Mutating a minibinder against a Bet v I/Major latex protein domain-containing protein from Brassicaceae

Target sequence: MAEEASSLVGIIETTVEVKSTPEKLHDMLVGKKHHIPSASPSLVHGYGEARVMKERIESIDPENNRATYRVLEGDLMNEYKSFVVTFQVTPKEGEPGSVLHWHFEYEKINEQVAHPETLLQFAVEVSKEIDAHLMSEE

Starting binder sequence: MEESVFVLSPETQKKMDKQLEEMMKESKISKEEKEQFRREFVRAFFFFFGVDGSVSSEDAIPFLAKVLRKYFLKQQ

Predicted starting complex, target first:
């Protein structure tokens, strides 16, 4: 018996230095992911069908400003057997601001699938935009 | 465990496709690279849609297009 899936499992992660507090960033990231931005079940006519993504909340830990989500359905599942996202925000030591950590853990369907580096970079840029927004409201 | 469902309407898809086409006309990339970038755009939209004080659901498309252009299509 051989277990060959270990070469398909990956973890990539990064950090983003930000100015907002851990609580504000965590609240924004958690709160917005529960929102259904639009629903259009009758839009098959004309252009195409609505696309969906489904995820399960694995944990929300506000005491540690951390949350973990598992993708269950959507475009990512065409290339990944599993895709789990964790983010956590911690304060910077000895100075104002925070560090936002992004962690992707996944299993690719095959060796031809790229590691999700593009999506991780999008997470970095979105984090910076969220931080800039929160700072403008203070 | 709680589950969340995100929906990308045909109207929003049309706006996204228009932005992608405009962006791709400005770049020297292969047909295969254009399709890859379209997939990445959709994934980023779903992943980050609604996570926003600065990027609303309607404004997410221009923002994500800007990120894609900056980091993946290499403007002159």
């Amino acid at each position: 018996m051989a277990e060959e899936a270990s070469s398909l499992v990956g973890i990539i992660e990064t950090t983003v230095e930000v100015k907002s507090t851990p609580e504000k960033l965590h609240d924004m990231l958690v709160g917005k992911k529960h929102h259904i931005p639009s629903a259009s079940p009758s839009l098959v006519h004309g252009y195409g069908e609505a696309r969906v993504m489904k995820e399960r909340i694995e944990s929300i830990d506000p005491e540690n400003n951390r949350a973990t989500y598992r993708v269950l359905e959507g475009d990512l599942m065409n290339e990944y057997k599993s895709f789990v996202v964790t983010f956590q925000v911690t304060p910077k030591e000895g100075e104002p601001g925070s560090v936002l950590h992004w962690h992707f853990e996944y299993e690719k369907i095959n060796e031809q699938v790229a590691h999700p580096e593009t999506l991780l970079q999008f997470a970095v840029e979105v984090s910076k935009e969220i931080d800039a927004h929160l700072m403008s409201e203070e | 465990m709680e589950e969340s469902v995100f929906v990308l309407s045909p109207e929003t898809q049309k706006k996204m496709d228009k932005q992608l086409e405009e962006m791709m006309k400005e770049s020297k990339i292969s047909k295969e690279e254009k399709e890859q970038f379209r997939r990445e755009f959709v994934r980023a939209f779903f992943f980050f849609f609604g996570v926003d004080g600065s990027v609303s659901s309607e404004d997410a498309i221009p923002f994500l297009a800007k990120v894609l252009r900056k980091y993946f299509l290499k403007q002159q």

All structures and outcomes here were computed, so every verdict reflects a predicted interface and not a measured affinity.

Round 1. The binder received Phe47→Glu and Tyr71→Phe. Phe47, in helix 2, had rested against target Val85, Trp102, Phe104 and Leu119, and Tyr71, in helix 3, against target Gln121. Per the model, binding moved sharply downward, and the pair was discarded. No reliable complex emerged. Burying a carboxylate among hydrophobic residues was the likelier cause, although the mutations were not tested separately.

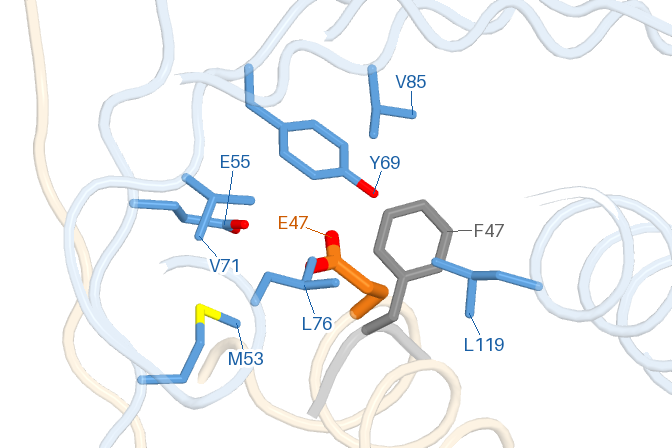
Phe47→Glu near target Leu76, Val85 and Leu119, with the old side chain gray, the new one orange and target residues blue. Here and below, any dashes link polar atoms that lie close in one sampled model; the text follows the consensus of the predictions, so the two can differ.

Round 2. Phe47→Trp changed the same pocket-facing ring, whose backbone had also hydrogen-bonded to target Lys33. The mutation was predicted to compromise affinity and was dropped. The model could not place the binder with confidence. Tryptophan is also aromatic, so its larger size or polar NH probably fitted the pocket poorly.

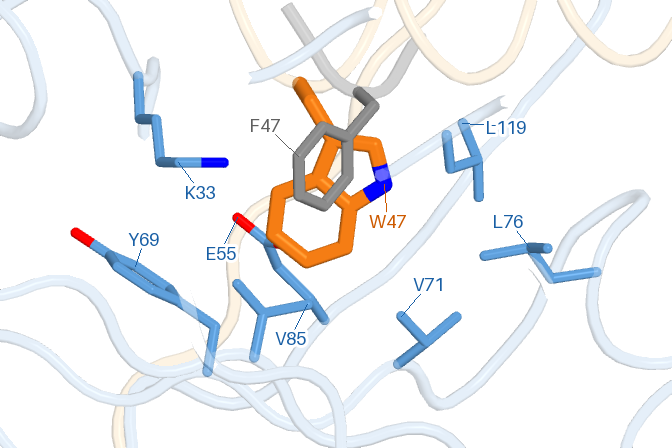
Phe47→Trp near target Lys33, Val85 and Leu119.

Round 3. Phe46→Trp and Phe48→Ile altered the flanking binder residues. Phe46 had covered target Arg51, Val52 and Met53, while Phe48 had met target Trp102, Phe122, Ala123 and Val126. Predicted binding was worse than that of the parent sequence, which stayed. The docking was uncertain. Crowding at position 46, lost packing at 48, or both could have been responsible.

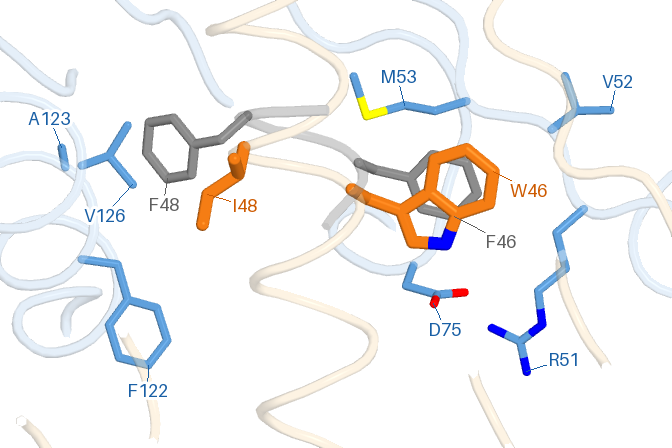
Phe46→Trp and Phe48→Ile near target Arg51, Met53, Phe122 and Val126.

Round 4. Glu40→Gln and Val42→Ala also lay in helix 2. Glu40 had touched target Thr118, and Val42 had only grazed target Arg51. The variant was expected to fall short of the parent sequence and was set aside. No dependable binding arrangement was found, which those modest contacts did not explain.

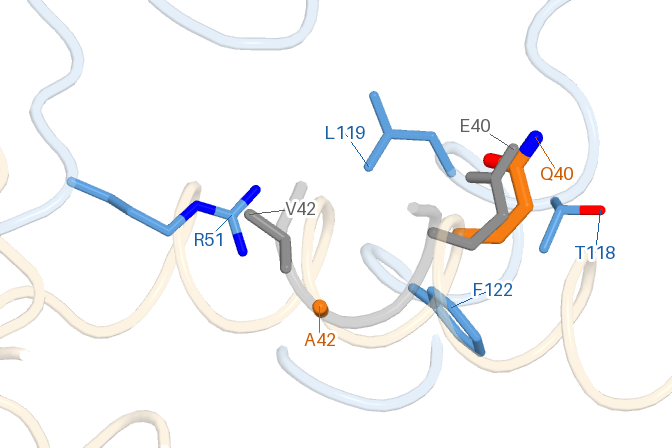
Glu40→Gln and Val42→Ala near target Arg51, Thr118 and Phe122.

Round 5. Phe72→Leu replaced a helix 3 ring that had leaned on target Thr118. The model expected essentially unaltered binding, and the parent sequence stood. Leucine kept the contact, suggesting that a smaller hydrophobic side chain sufficed there.

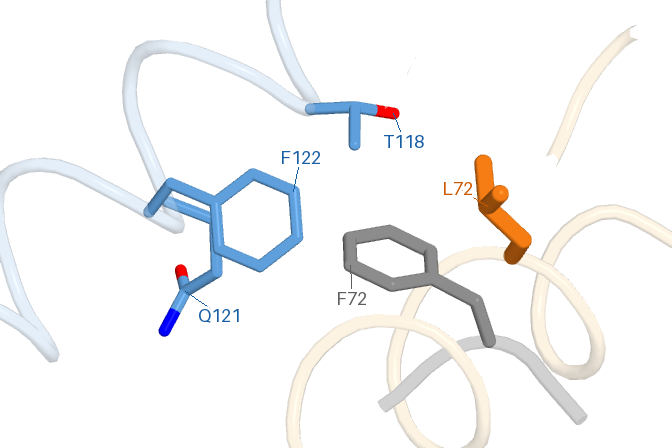
Phe72→Leu near target Thr118, Gln121 and Phe122.

Round 6. Phe6→Leu lay in the binder's strand. Phe6 had contacted target Lys33, Met53 and Glu55 and paired with the Met53 backbone. The variant gained predicted affinity and became the parent sequence. Leucine kept the backbone bond and side-chain contact with Met53, which binder Phe47 now also reached. Less bulk may have let strand and helix settle around that methionine.

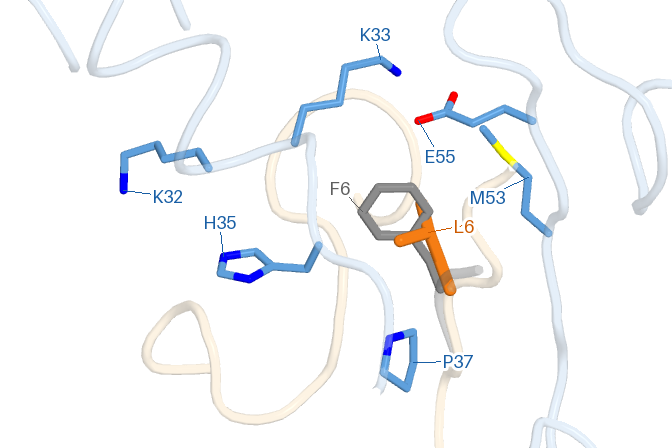
Phe6→Leu near target Lys33, Met53 and Glu55.

Round 7. Ser4→Arg and Glu40→Val came together. Ser4, in the strand, had made a backbone hydrogen bond with target Glu55, and Glu40 had touched target Thr118. Per the model, binding moved upward, and both were carried forward. Arg4 kept the backbone bond, added a salt bridge to Glu55 and hydrogen-bonded to the backbone of target Lys33, despite that lysine's nearby positive charge. Val40 met target Phe122. Either the charge pairing or the hydrophobic contact could have supplied the gain.

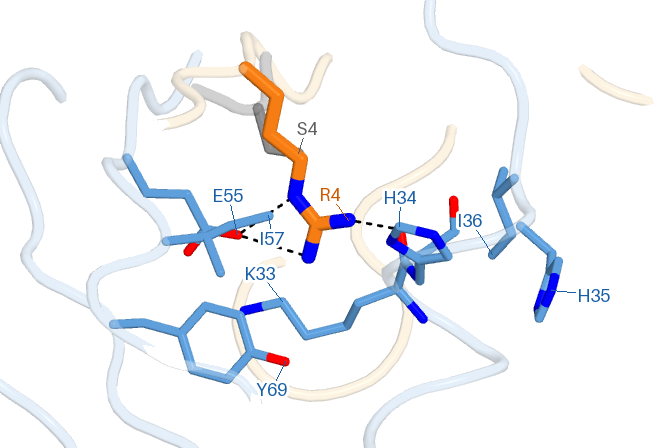
Ser4→Arg near target Lys33, Glu55 and Ile57.

Round 8. Phe48→Leu changed a binder residue that had nestled among target Leu29, Trp102, Ala123, Val126 and Ile130. The mutation compromised predicted affinity and was rejected. Leucine reached only Val126, so it probably left the hollow underfilled, as isoleucine may have in round 3.

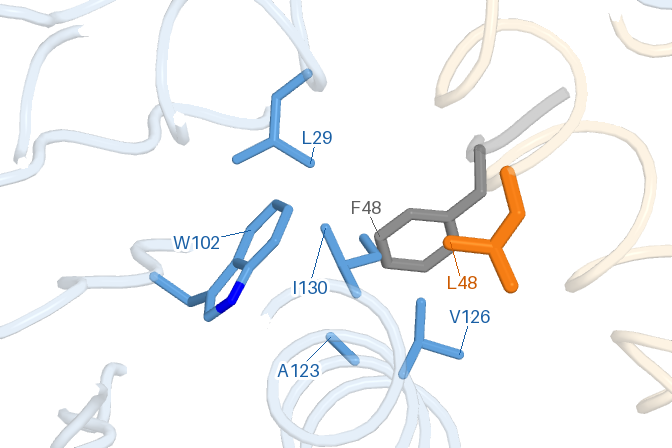
Phe48→Leu near target Leu29, Trp102, Val126 and Ile130.

Round 9. Lys70→Arg altered a helix 3 residue that had formed a salt bridge with target Glu129. Modelled binding was on par with that of the parent sequence, so lysine stayed. Arginine preserved the bridge, suggesting that either positive side chain would serve.

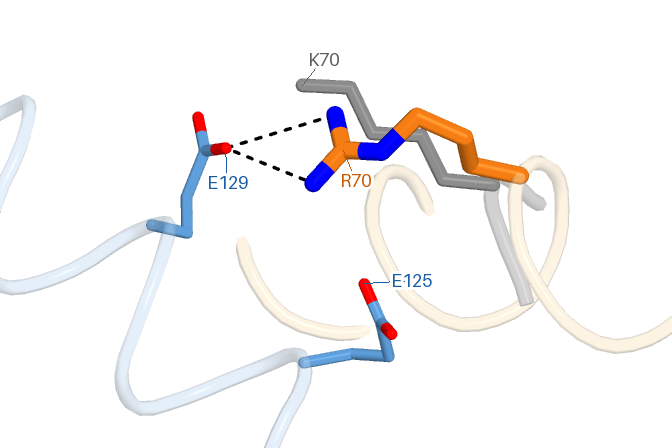
Lys70→Arg near target Glu125 and Glu129.

Round 10. Leu8→Gly sat at the end of the binder's strand, where leucine had lain against target Arg51 and paired with its backbone. The variant was expected to fall far short of the parent sequence and was discarded. Its placement was unreliable. Glycine offers no side chain for packing, and its flexibility probably loosened the strand pairing too.

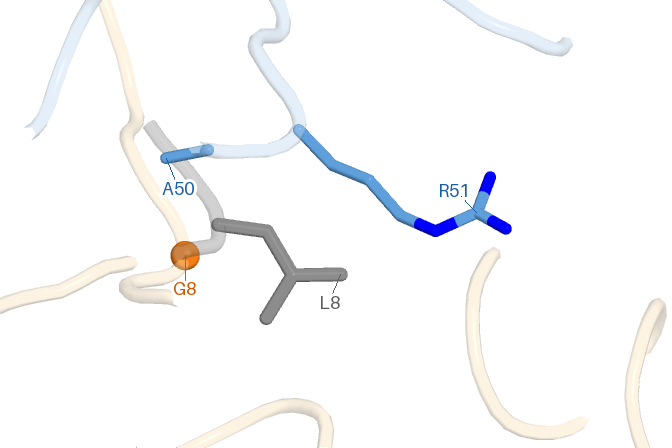
Leu8→Gly near target Ala50 and Arg51.

Round 11. Phe49→Glu and Leu68→Gln changed binder helices 2 and 3, where the old residues had contacted target Lys32 and Phe122, respectively. The model expected diminished binding, and neither was kept. The new glutamate only brushed target Lys33 and formed no salt bridge, while Gln68 still met Phe122. Trading hydrophobic side chains for polar ones may have weakened packing at either site.

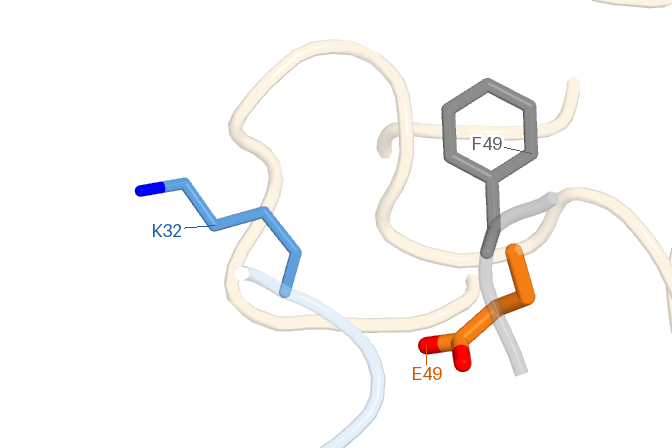
Phe49→Glu near target Lys32.

Round 12. Ser9→Phe and Leu64→Trp were paired. Ser9, in the loop after the strand, had skimmed target Ala50, and Leu64, in helix 3, had rested on target Phe122. The variant lost much of its predicted affinity and was dropped. Phe9 found target Tyr47, but Trp64 held no stable target contact, and binder Met1, Glu3 and Arg4 lost interactions. Either bulky ring could have shifted the binder.

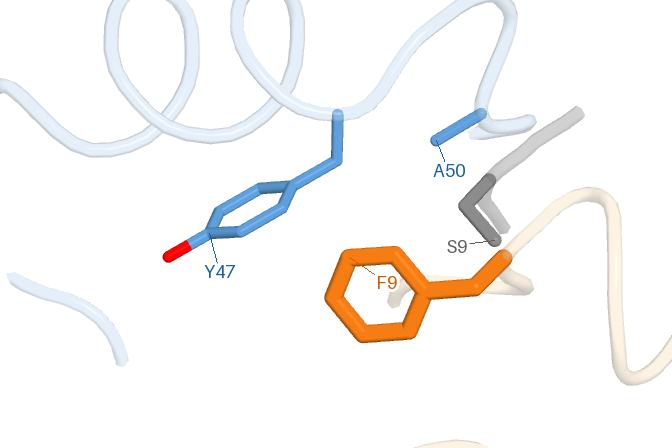
Ser9→Phe near target Tyr47 and Ala50.

Round 13. Leu8→Met and Pro10→Ala flanked that loop. Leu8 had engaged target Arg51 through backbone and side chain, and Pro10, in helix 1, had touched target Glu49 and Ala50. Per the model, binding moved upward, and this became the parent sequence. Met8 retained leucine's interactions, while Ala10 touched only Glu49. The contacts did not explain the gain or show which mutation produced it.

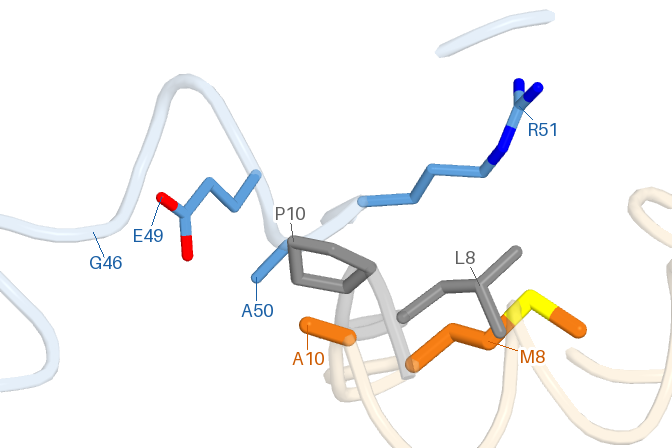
Pro10→Ala and Leu8→Met near target Glu49, Ala50 and Arg51.

Round 14. Lys66→Arg and Val67→Ala lay in helix 3. Lys66 had formed a salt bridge with target Glu129, and Val67 had contacted target Phe122, Glu125, Val126 and Glu129. The mutations spared predicted affinity but were not adopted. Arg66 kept the bridge and also lay against Glu129, perhaps making up for the one partner that the smaller Ala67 no longer reached.

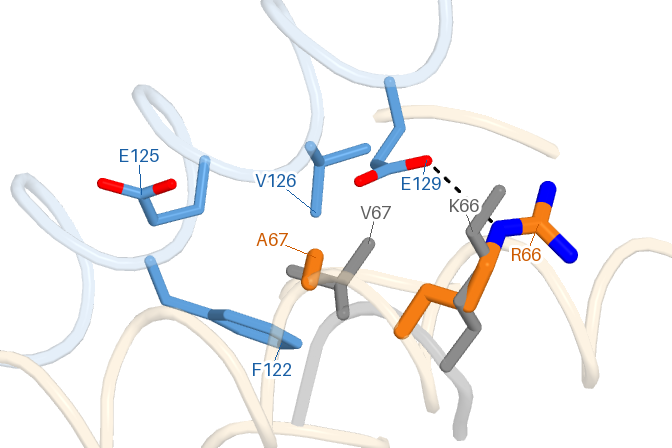
Val67→Ala and Lys66→Arg near target Phe122, Val126 and Glu129.

Round 15. Met1→Ser changed the binder's first residue, which had touched target Arg56 and Glu58. Computed binding was on par with that of the parent sequence, so methionine remained. Serine met only Arg56, suggesting that the Glu58 contact contributed little.

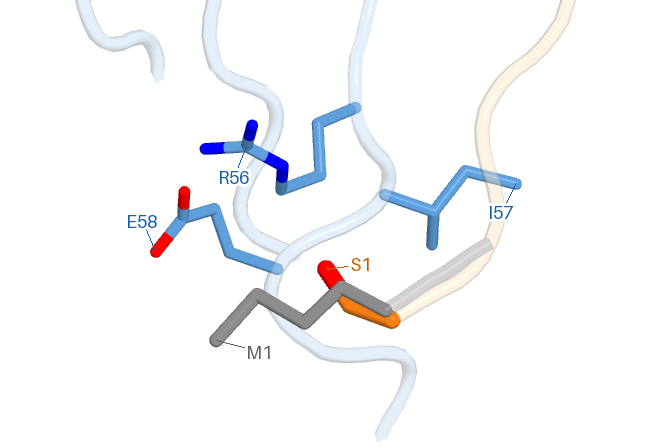
Met1→Ser near target Arg56 and Glu58.

Round 16. Phe46→Gln replaced the helix 2 ring that had covered target Arg51, Val52 and Met53. The variant was expected to fall well short of the parent sequence and was rejected. Glutamine still touched Met53 and hydrogen-bonded to the Arg51 backbone, but binder Glu3 lost its salt bridge to target Arg56. The new hydrogen bond apparently could not replace the ring's broad, snug packing.

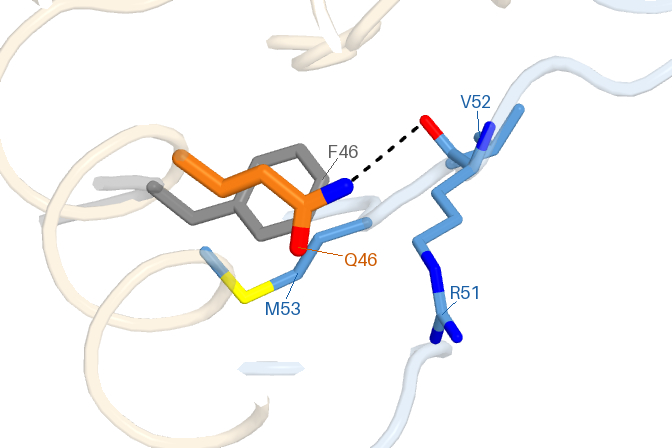
Phe46→Gln near target Arg51, Val52 and Met53.

Round 17. Ala10→Glu altered the helix 1 residue that had touched target Glu49. The model expected largely unaltered binding, and alanine was retained. Glu10 sat near the like charge of Glu49, but solvent may have screened the repulsion.

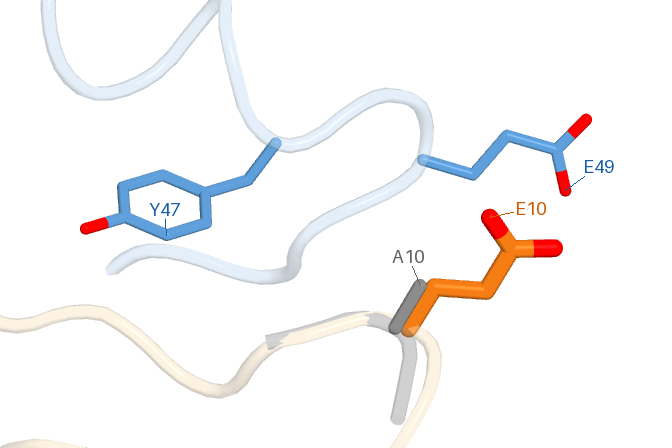
Ala10→Glu near target Tyr47 and Glu49.

The best design came from round 13 and carried Ser4→Arg, Phe6→Leu, Leu8→Met, Pro10→Ala and Glu40→Val. Its interface was modelled with confidence, and its predicted binding was far better than that of the starting binder.

Final binder sequence: MEERVLVMSAETQKKMDKQLEEMMKESKISKEEKEQFRRVFVRAFFFFFGVDGSVSSEDAIPFLAKVLRKYFLKQQ

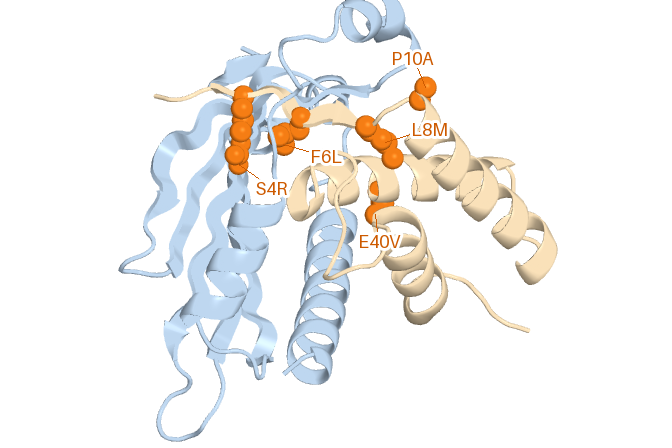
The final complex, with the target pale blue, the binder pale orange and side chains that differ from the start as orange spheres.

For this target, the predictions favored a hydrophobic anchor made of binder Phe46, Phe47 and Phe48. Phe46 covered target Arg51 to Met53, Phe47 met target Val85, Phe104 and Leu119, and Phe48 filled the space by target Trp102 and Val126. Every variant that changed one of these rings fared worse, whether the replacement was larger, smaller or polar.

They also favored a binder strand paired with the target backbone from Arg51 to Ile57, with leucine over phenylalanine at position 6 and a substantial hydrophobic side chain, not glycine, at 8. Arginine at binder position 4, facing target Glu55, and valine at 40, facing target Phe122, were favored as a pair, as were Met8 and Ala10.

Along helix 3, the favored design kept leucines at 64 and 68 against target Phe122, and positive charges at 66 and 70 against target Glu129, where lysine and arginine both served. Binder positions 1, 10 and 72 tolerated the changes tried. On evidence from paired mutations only, the predictions disfavored large rings at 9 and 64 and polar side chains at 49 and 68.